Side-chain changes in a nanobody directed at a DUF1579 domain-containing protein

The site on this DUF1579 domain-containing protein from Bacillota posed a mixed chemical problem. Aromatic side chains lay among acidic, basic and amide groups on a surface of strands and loops, so a binder had to cover nonpolar area without leaving nearby polar groups short of partners.

Target sequence: MNEKALTAWLGQWEIERKDSNGKIIEVARLRPNHITDVGLNMFRDFLLGNISDGEIKYVVLGNSATVPADSDALLGAEQFRKQVTFQAADQATTGKLYTELYIADTEANGFKTEEIGWFAGASATGTANSGIMIARVLYSRQKTNLESWTIRRTDTIARG

Starting nanobody sequence: QVQLVESGGGLVQPGGSLRLSCAASGSISSMFLVGWYRQAPGEQRESVASMFSWGLLLYADSVKGRFTISRDNAKNTVALQMNSLKPEDTAVYYCHALSRESKLGTQYWGQGTQVTVSS

Backbone model:
Amino acid sequence: MNEKALTAWLGQWEIERKDSNGKIIEVARLRPNHITDVGLNMFRDFLLGNISDGEIKYVVLGNSATVPADSDALLGAEQFRKQVTFQAADQATTGKLYTELYIADTEANGFKTEEIGWFAGASATGTANSGIMIARVLYSRQKTNLESWTIRRTDTIARG
Amino acid sequence: QVQLVESGGGLVQPGGSLRLSCAASGSISSMFLVGWYRQAPGEQRESVASMFSWGLLLYADSVKGRFTISRDNAKNTVALQMNSLKPEDTAVYYCHALSRESKLGTQYWGQGTQVTVSS
Repeated sequence: MNEKALTAWLGQWEIERKDSNGKIIEVARLRPNHITDVGLNMFRDFLLGNISDGEIKYVVLGNSATVPADSDALLGAEQFRKQVTFQAADQATTGKLYTELYIADTEANGFKTEEIGWFAGASATGTANSGIMIARVLYSRQKTNLESWTIRRTDTIARG
Repeated sequence: QVQLVESGGGLVQPGGSLRLSCAASGSISSMFLVGWYRQAPGEQRESVASMFSWGLLLYADSVKGRFTISRDNAKNTVALQMNSLKPEDTAVYYCHALSRESKLGTQYWGQGTQVTVSS
């Protein structure tokens, strides 16, 4: 019996860009992706009691366009990271949660974003390439100081 | 701290319509989401409709096509237009908001307004 057919952890990415007046320029919804191998192993190790911290802590931007693979453990070329600014459980849907990063107009400028990563665990700090990368997605956009971004994930852990 | 106050509930015949309104003491446009929940006697509170700060609307399957959530930022209100009401829609309806004021989020609930759909 295939155990993956009974449980699923899927994430949906959305990137909201606003101009200096707060007007929405774009809301990009990226296709759902699987959790990385190292992300799944983090939860296995949490359940085994080998780690005690699986908190999603950082959203990370990089400039590598290499196609994502489940075996990815890092972004291809990290350029910027910031601690998530919001996280909450959904109050109606079992196993559903939200995480969000606000990036101000003055932040994350001077490079072309090609990838976004979502980093968790006790090892996730402000240090580049730290933490367990739960998910990686491609998103190609040069940010400038004329806009702010809000990057959010909606994750659902369901029975299948 | 934010206060949410619902109005517009009442008794209606099946097939009828009601419009619920929720007035907020704080800015609704700054919330991560605002929405409506309902609870029938002996049941858990369930989501009916949600409006996310970026404009995404979500509805429970049982109300899709019949209910519409909207907001008026100038009046700082959230509304739920309920059409084609059924006896199964009978419940106390609660206004809900999830604020970004803290990293973990703060939830606000109204006191509820009764909606009764009786044949």

Residues were numbered sequentially along each chain, not by an antibody scheme. All structures and outcomes were computed rather than measured, with the effect of each change inferred from how a predictive model rated the interface.

In the starting model, the nanobody's CDR1 and CDR2 loops gathered around target Tyr98, with binder Trp54 reaching target Glu14 and Arg152. CDR3 ran along target Phe86 and Gln87, and framework Tyr37 met target Gln91 and Ala92. Each step altered the binder and was compared with the reference, meaning the best design so far.

Step 1. Phe32Gly in CDR1, together with Leu58Ile in CDR2, underperformed the reference in silico. Binder Phe32 had packed against target Phe86, Tyr98 and Glu100, whereas Leu58 had no consistent contact. The variant could not be placed reliably on the target. Removal of the ring was the likelier cause, although the two changes were not separated.

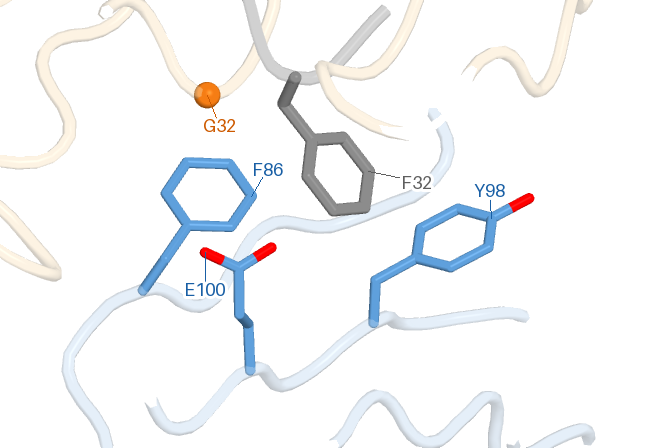
Phe32Gly is shown with target Phe86, Tyr98 and Glu100, with the old side chain in gray, the new residue in orange and target residues in blue. These views use one predicted model apiece and draw its polar contacts as dashes; a bond that most other predictions lack is treated as absent in the text.

Step 2. Lys103Ser in CDR3 also underperformed. The lysine had formed a salt bridge with target Glu55, packed against target Val84 and Gln87, and shared a backbone hydrogen bond with Gln87. No dependable complex emerged with serine, which could in principle keep the backbone bond but lacked both the reach and the charge.

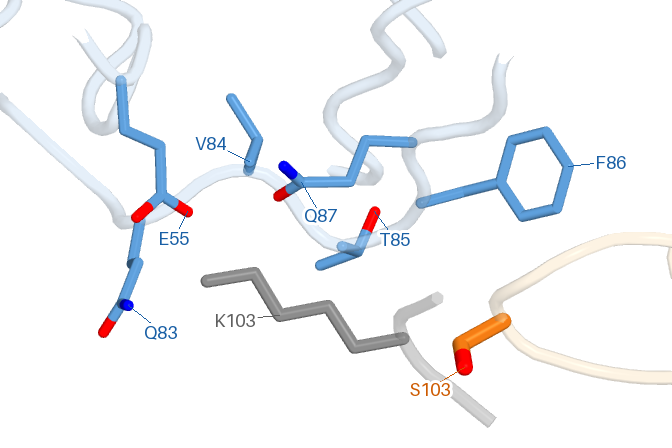
Lys103Ser is shown with target Glu55 and the stretch from Gln83 to Gln87.

Step 3. With Phe52Gly in CDR2, the design fell short of the reference. The binder's ring had rested on target Tyr98, and without it the modelled arrangement was uncertain. Glycine probably left the tyrosine less covered and may also have loosened the loop.

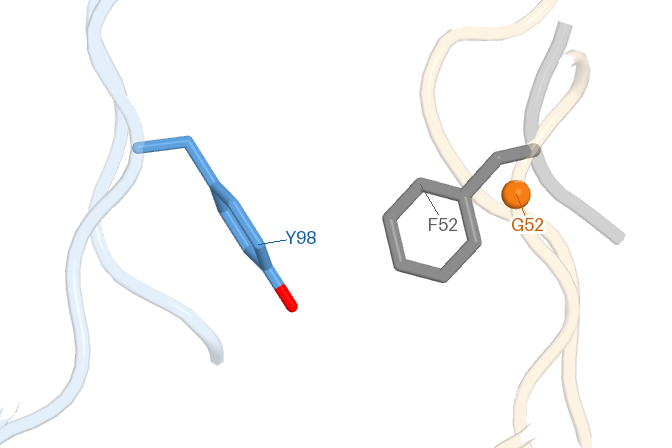
Phe52Gly is shown with target Tyr98.

Step 4. The pair Phe32Leu and Leu56Ile underperformed in silico. Leucine kept position 32 nonpolar but lacked the flat ring that had met target Phe86 and Tyr98. Binder Leu56, in CDR2, had only grazed target Glu14 and Arg29. The model settled on no clear complex, and either change could have been responsible.

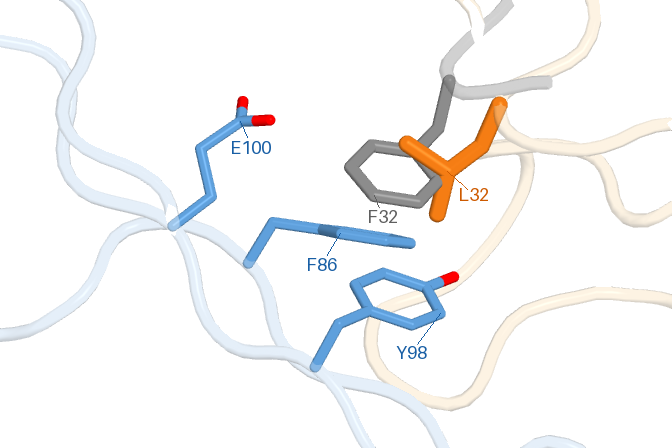
Phe32Leu is shown with target Phe86, Tyr98 and Glu100.

Step 5. Combining Leu98Pro and Leu104Tyr in CDR3 gave a design that underperformed. Binder Leu98 had packed against target Phe86 and Ala88, and Leu104 against target Gln87. The variant's placement was unreliable. Proline may have distorted the base of the loop, or tyrosine may have been too bulky.

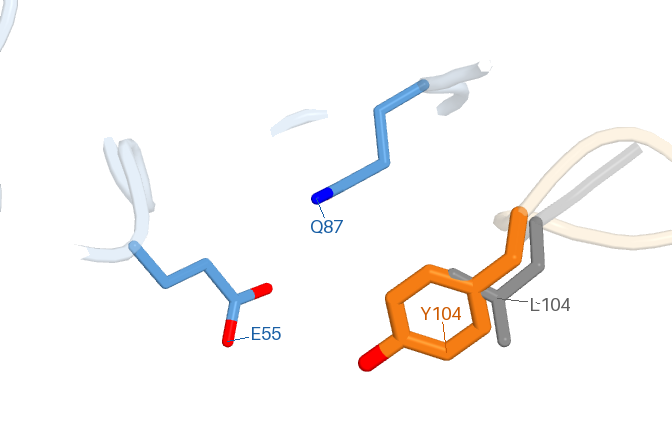
Leu104Tyr is shown with target Glu55 and Gln87.

Step 6. Phe32Tyr, made alone, underperformed the reference. Only a hydroxyl was added to the ring that had contacted target Phe86, Tyr98 and Glu100, yet no trustworthy complex resulted. Together with the glycine and leucine variants, this suggested a close fit around phenylalanine, although only tyrosine was tested in isolation.

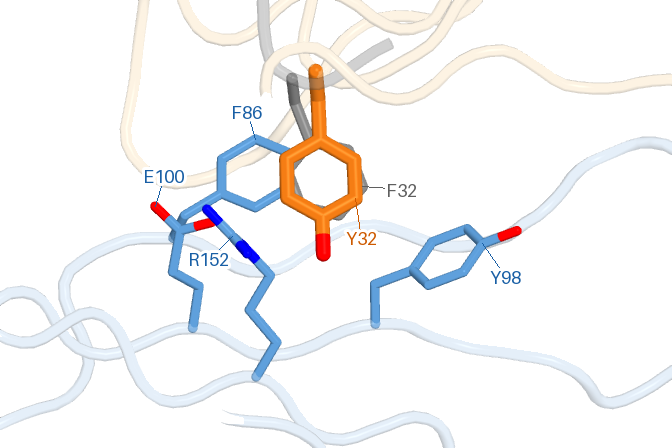
Phe32Tyr is shown with target Phe86, Tyr98, Glu100 and Arg152.

Step 7. Arg100Asn in CDR3 performed about level with the reference and was not carried forward. The arginine had packed on target Phe86 and formed a salt bridge with target Glu100, while lying near the like-charged target Arg152. Asparagine kept the packing and hydrogen-bonded to Glu100, and binder Lys103 shifted its packing from target Val84 to Thr85. Relief of the repulsion may have offset the lost salt bridge.

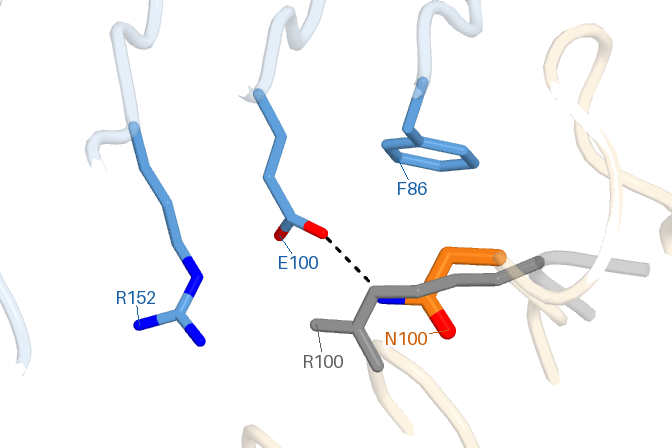
Arg100Asn is shown with target Phe86, Glu100 and Arg152.

Step 8. Ser99Val with Lys103Pro, both in CDR3, underperformed in silico. Binder Ser99 had only brushed target Phe86. Proline at 103 removed the side chain that had reached target Glu55 and Val84, along with a backbone NH that may have served the bond to target Gln87. The complex was poorly defined, as with serine at 103, but a contribution from valine could not be excluded.

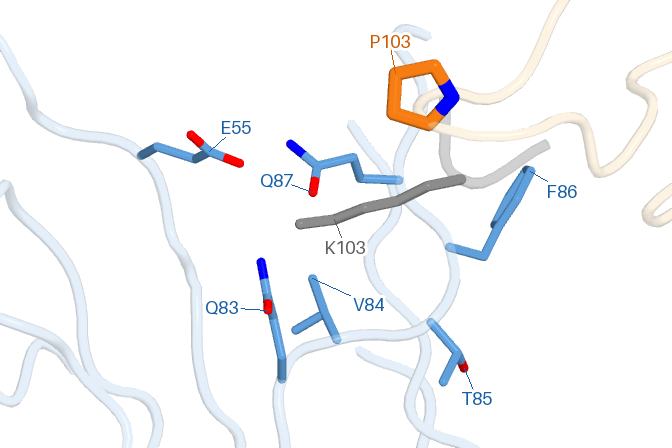
Lys103Pro is shown with target Glu55 and the stretch from Gln83 to Gln87.

Step 9. The reference outperformed Gly105Asp, a change in CDR3. The glycine had made only marginal contact with target Phe86 and Gln87, and the variant had no reliable placement. Aspartate may have added bulk and charge where the loop passed close to the target strand.

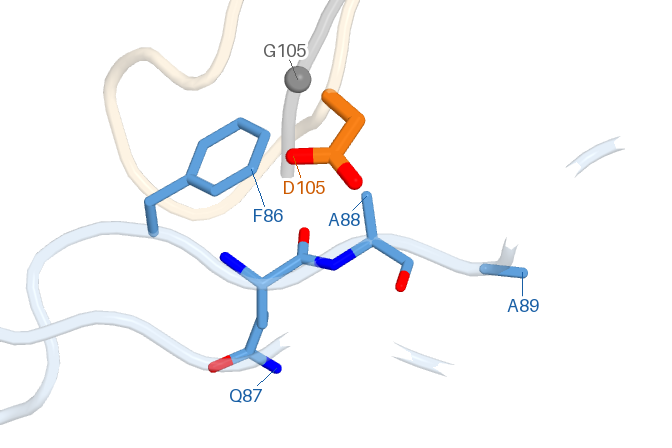
Gly105Asp is shown laid onto the earlier design's pose, with target Phe86, Gln87, Ala88 and Ala89.

Step 10. Leu56Met underperformed. The binder's leucine had scarcely reached target Glu14 and Arg29, yet the similarly nonpolar methionine left the complex unresolved. These slight contacts did not explain the result.

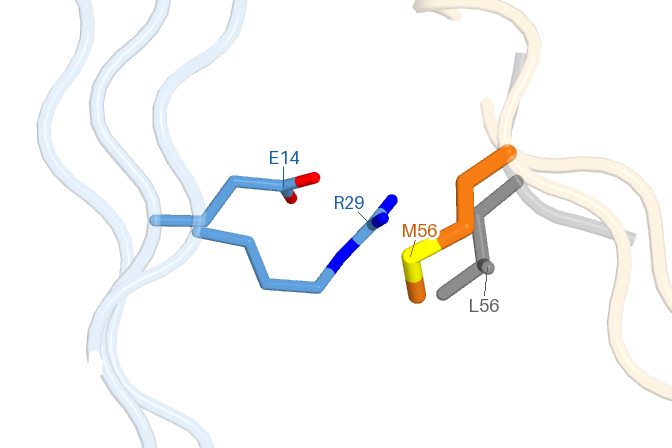
Leu56Met is shown with target Glu14 and Arg29.

Step 11. Gly105Phe likewise underperformed in silico. A ring might have paired with the neighboring target Phe86, but the model found no convincing arrangement. Since acidic and aromatic replacements both did worse, the position probably lacked room for a side chain or needed glycine's backbone freedom.

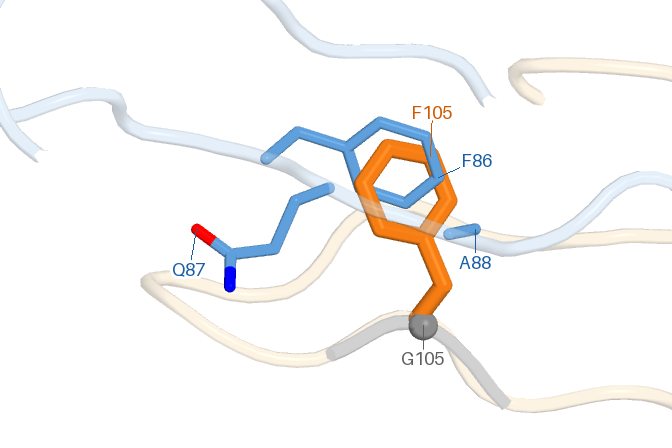
Gly105Phe is shown laid onto the earlier design's pose, with target Phe86, Gln87 and Ala88.

Step 12. A charge reversal in CDR3, Glu101Arg, underperformed the reference. The glutamate had no persistent target contact, so the variant's uncertain placement had no direct explanation at the interface. Another positive charge near binder Arg100 and Lys103 may have disturbed the loop.

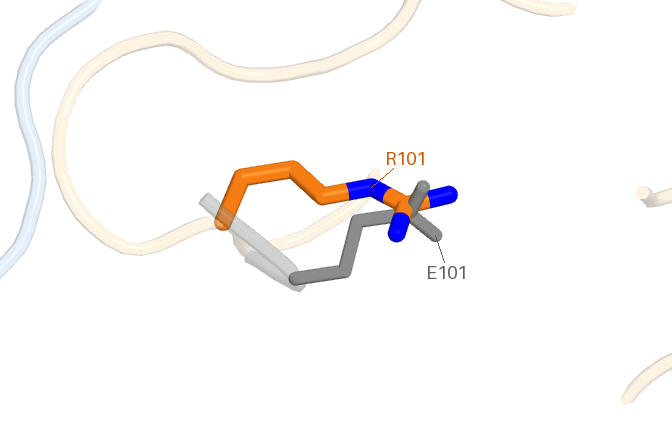
Glu101Arg is shown with no target residue close enough to be drawn.

Step 13. Leu33Ile in CDR1 and Gly105Leu together underperformed. Binder Leu33 had packed against target Tyr98, and isoleucine moved its branch point closer to the backbone. No well-defined complex was obtained. Leucine at 105 could have accounted for this, given the earlier results there, so the effect of isoleucine remained unknown.

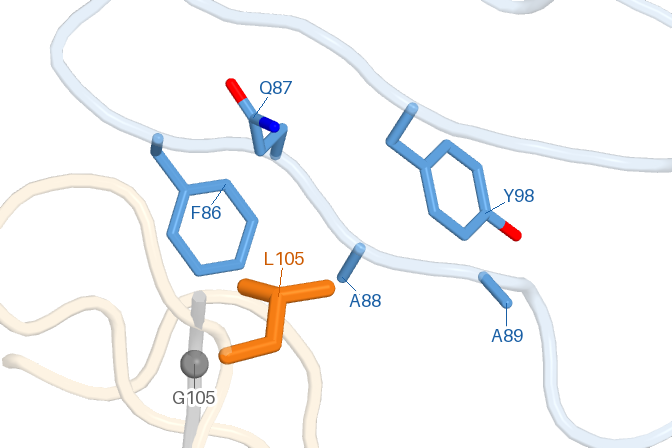
Gly105Leu is shown laid onto the earlier design's pose, with target Phe86, Gln87, Ala88, Ala89 and Tyr98.

Step 14. Arg100Lys underperformed in silico. Lysine retained the charge that had paired with target Glu100, but the variant could not be positioned with confidence. Arginine and the tolerated asparagine both end in flat hydrogen-bonding groups, which may have suited target Phe86 and Glu100. Lysine lacked such a group and would still have faced repulsion from target Arg152.

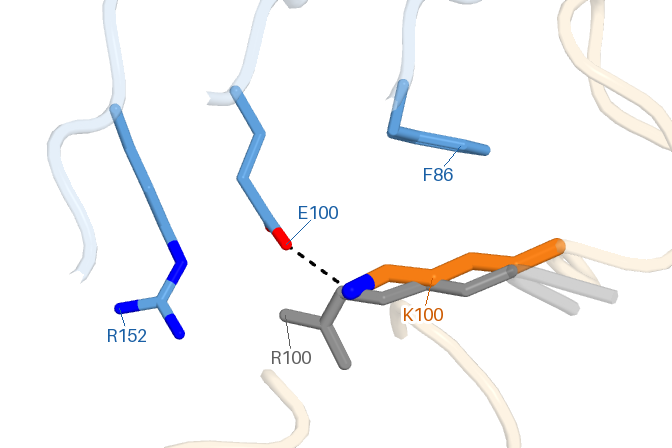
Arg100Lys is shown with target Phe86, Glu100 and Arg152.

Step 15. The design carrying Ser102Gly in CDR3 underperformed. The serine had been only in fleeting contact with target Phe86, too little to account for the ill-defined complex that followed. Greater loop flexibility was one possible cause.

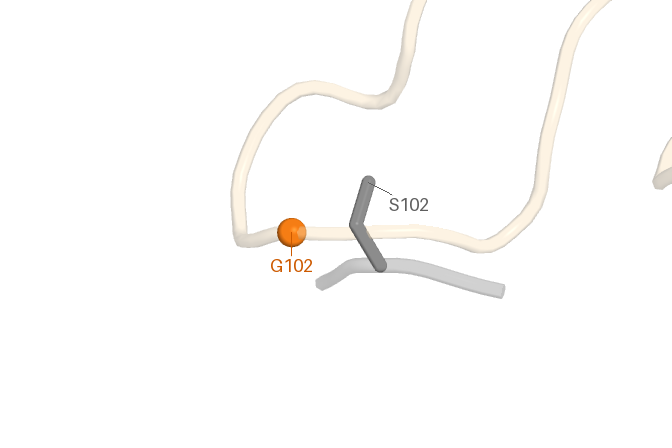
Ser102Gly is shown with no target residue close enough to be drawn.

Step 16. Leu104Lys outperformed the reference in silico and replaced it. Like the leucine, the lysine packed against target Gln87, and it added a salt bridge with target Glu55. Binder Lys103 meanwhile lost its packing on Gln87. The gain plausibly came from a side chain whose hydrocarbon stem preserved the contact while its charged tip reached a nearby acid.

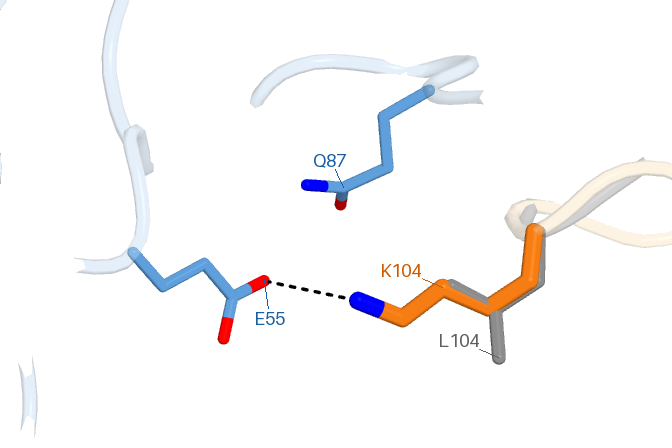
Leu104Lys is shown with target Glu55 and Gln87.

Step 17. Val34Ile in CDR1 and Gln107Asn in CDR3 jointly outperformed the reference, and both were carried forward. Binder position 34 had no regular target contact before or after, and the shorter amide at 107 still packed against target Gln91. Framework Tyr37 gained a hydrogen bond to the backbone of target Ala92. The binder may have seated better against this target loop, but neither change could be credited alone.

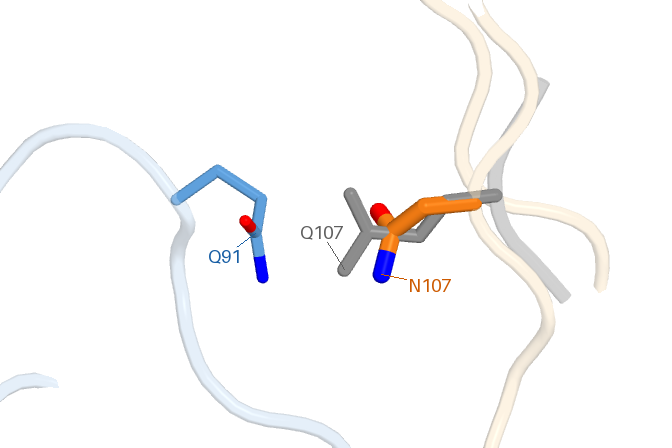
Gln107Asn is shown with target Gln91.

Step 18. Leu98Ile outperformed the reference and was retained. The leucine had packed on target Phe86 and Ala88, whereas isoleucine packed on target Asp90 and Tyr98. Binder Gly105 gained a backbone hydrogen bond with target Gln87, Asn107 bonded to the backbone of target Ala89, and His96 moved its packing from target Gln91 to Ala92. Binder Phe32 lost its packing on target Glu100, as did Tyr37 on target Gln91. The altered branching appeared to reseat CDR3 for closer backbone pairing.

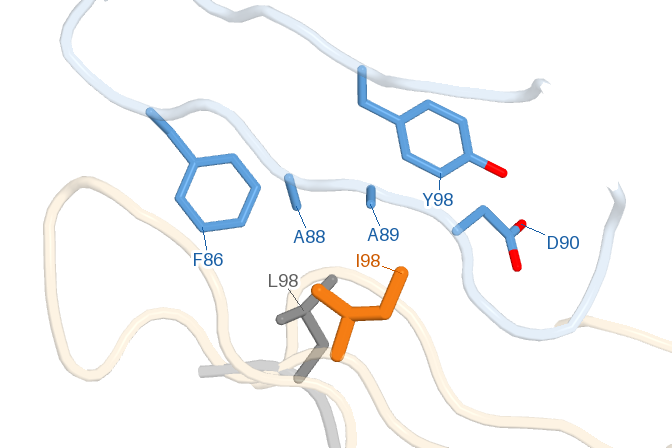
Leu98Ile is shown with target Phe86, Ala88, Ala89, Asp90 and Tyr98.

The best design overall carried Val34Ile, Leu98Ile, Leu104Lys and Gln107Asn. It outperformed the starting nanobody in silico by a wide margin, and its interface was predicted with confidence.

Final nanobody sequence: QVQLVESGGGLVQPGGSLRLSCAASGSISSMFLIGWYRQAPGEQRESVASMFSWGLLLYADSVKGRFTISRDNAKNTVALQMNSLKPEDTAVYYCHAISRESKKGTNYWGQGTQVTVSS

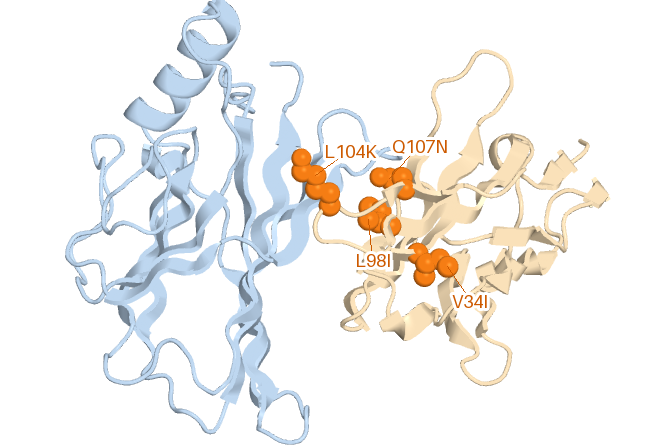
The final complex is shown with the target in pale blue, the binder in pale orange and the side chains that differ from the start as orange spheres.

The predictions favored nonpolar cover for the target's two aromatic residues. Binder Phe32 met both Phe86 and Tyr98, while binder Leu33, Phe52 and Ile98 also packed on Tyr98. Binder Trp54, never varied, hydrogen-bonded to target Glu14 and packed on target Arg152. Between target Phe86 and Glu100, binder position 100 accepted arginine or asparagine, but not lysine.

Along the target stretch from Gln87 to Ala92, the models favored backbone hydrogen bonding, supplied by binder Lys103, Gly105, Asn107 and framework Arg45. Binder Tyr37, His96 and Trp109 packed on target Ala92. Lysine was preferred at both 103 and 104, where it packed on target Val84 and Gln87 respectively. The salt bridges to target Glu55 were not among the final model's contacts, so their lasting role was less certain.

The predictions argued against removing the binder's ring at 52, adding a hydroxyl at 32, shortening Lys103 or placing a side chain at 105. They also favored leaving binder Leu56, Glu101 and Ser102 in place, since the single changes tried there underperformed even though these residues made little or no contact with the target.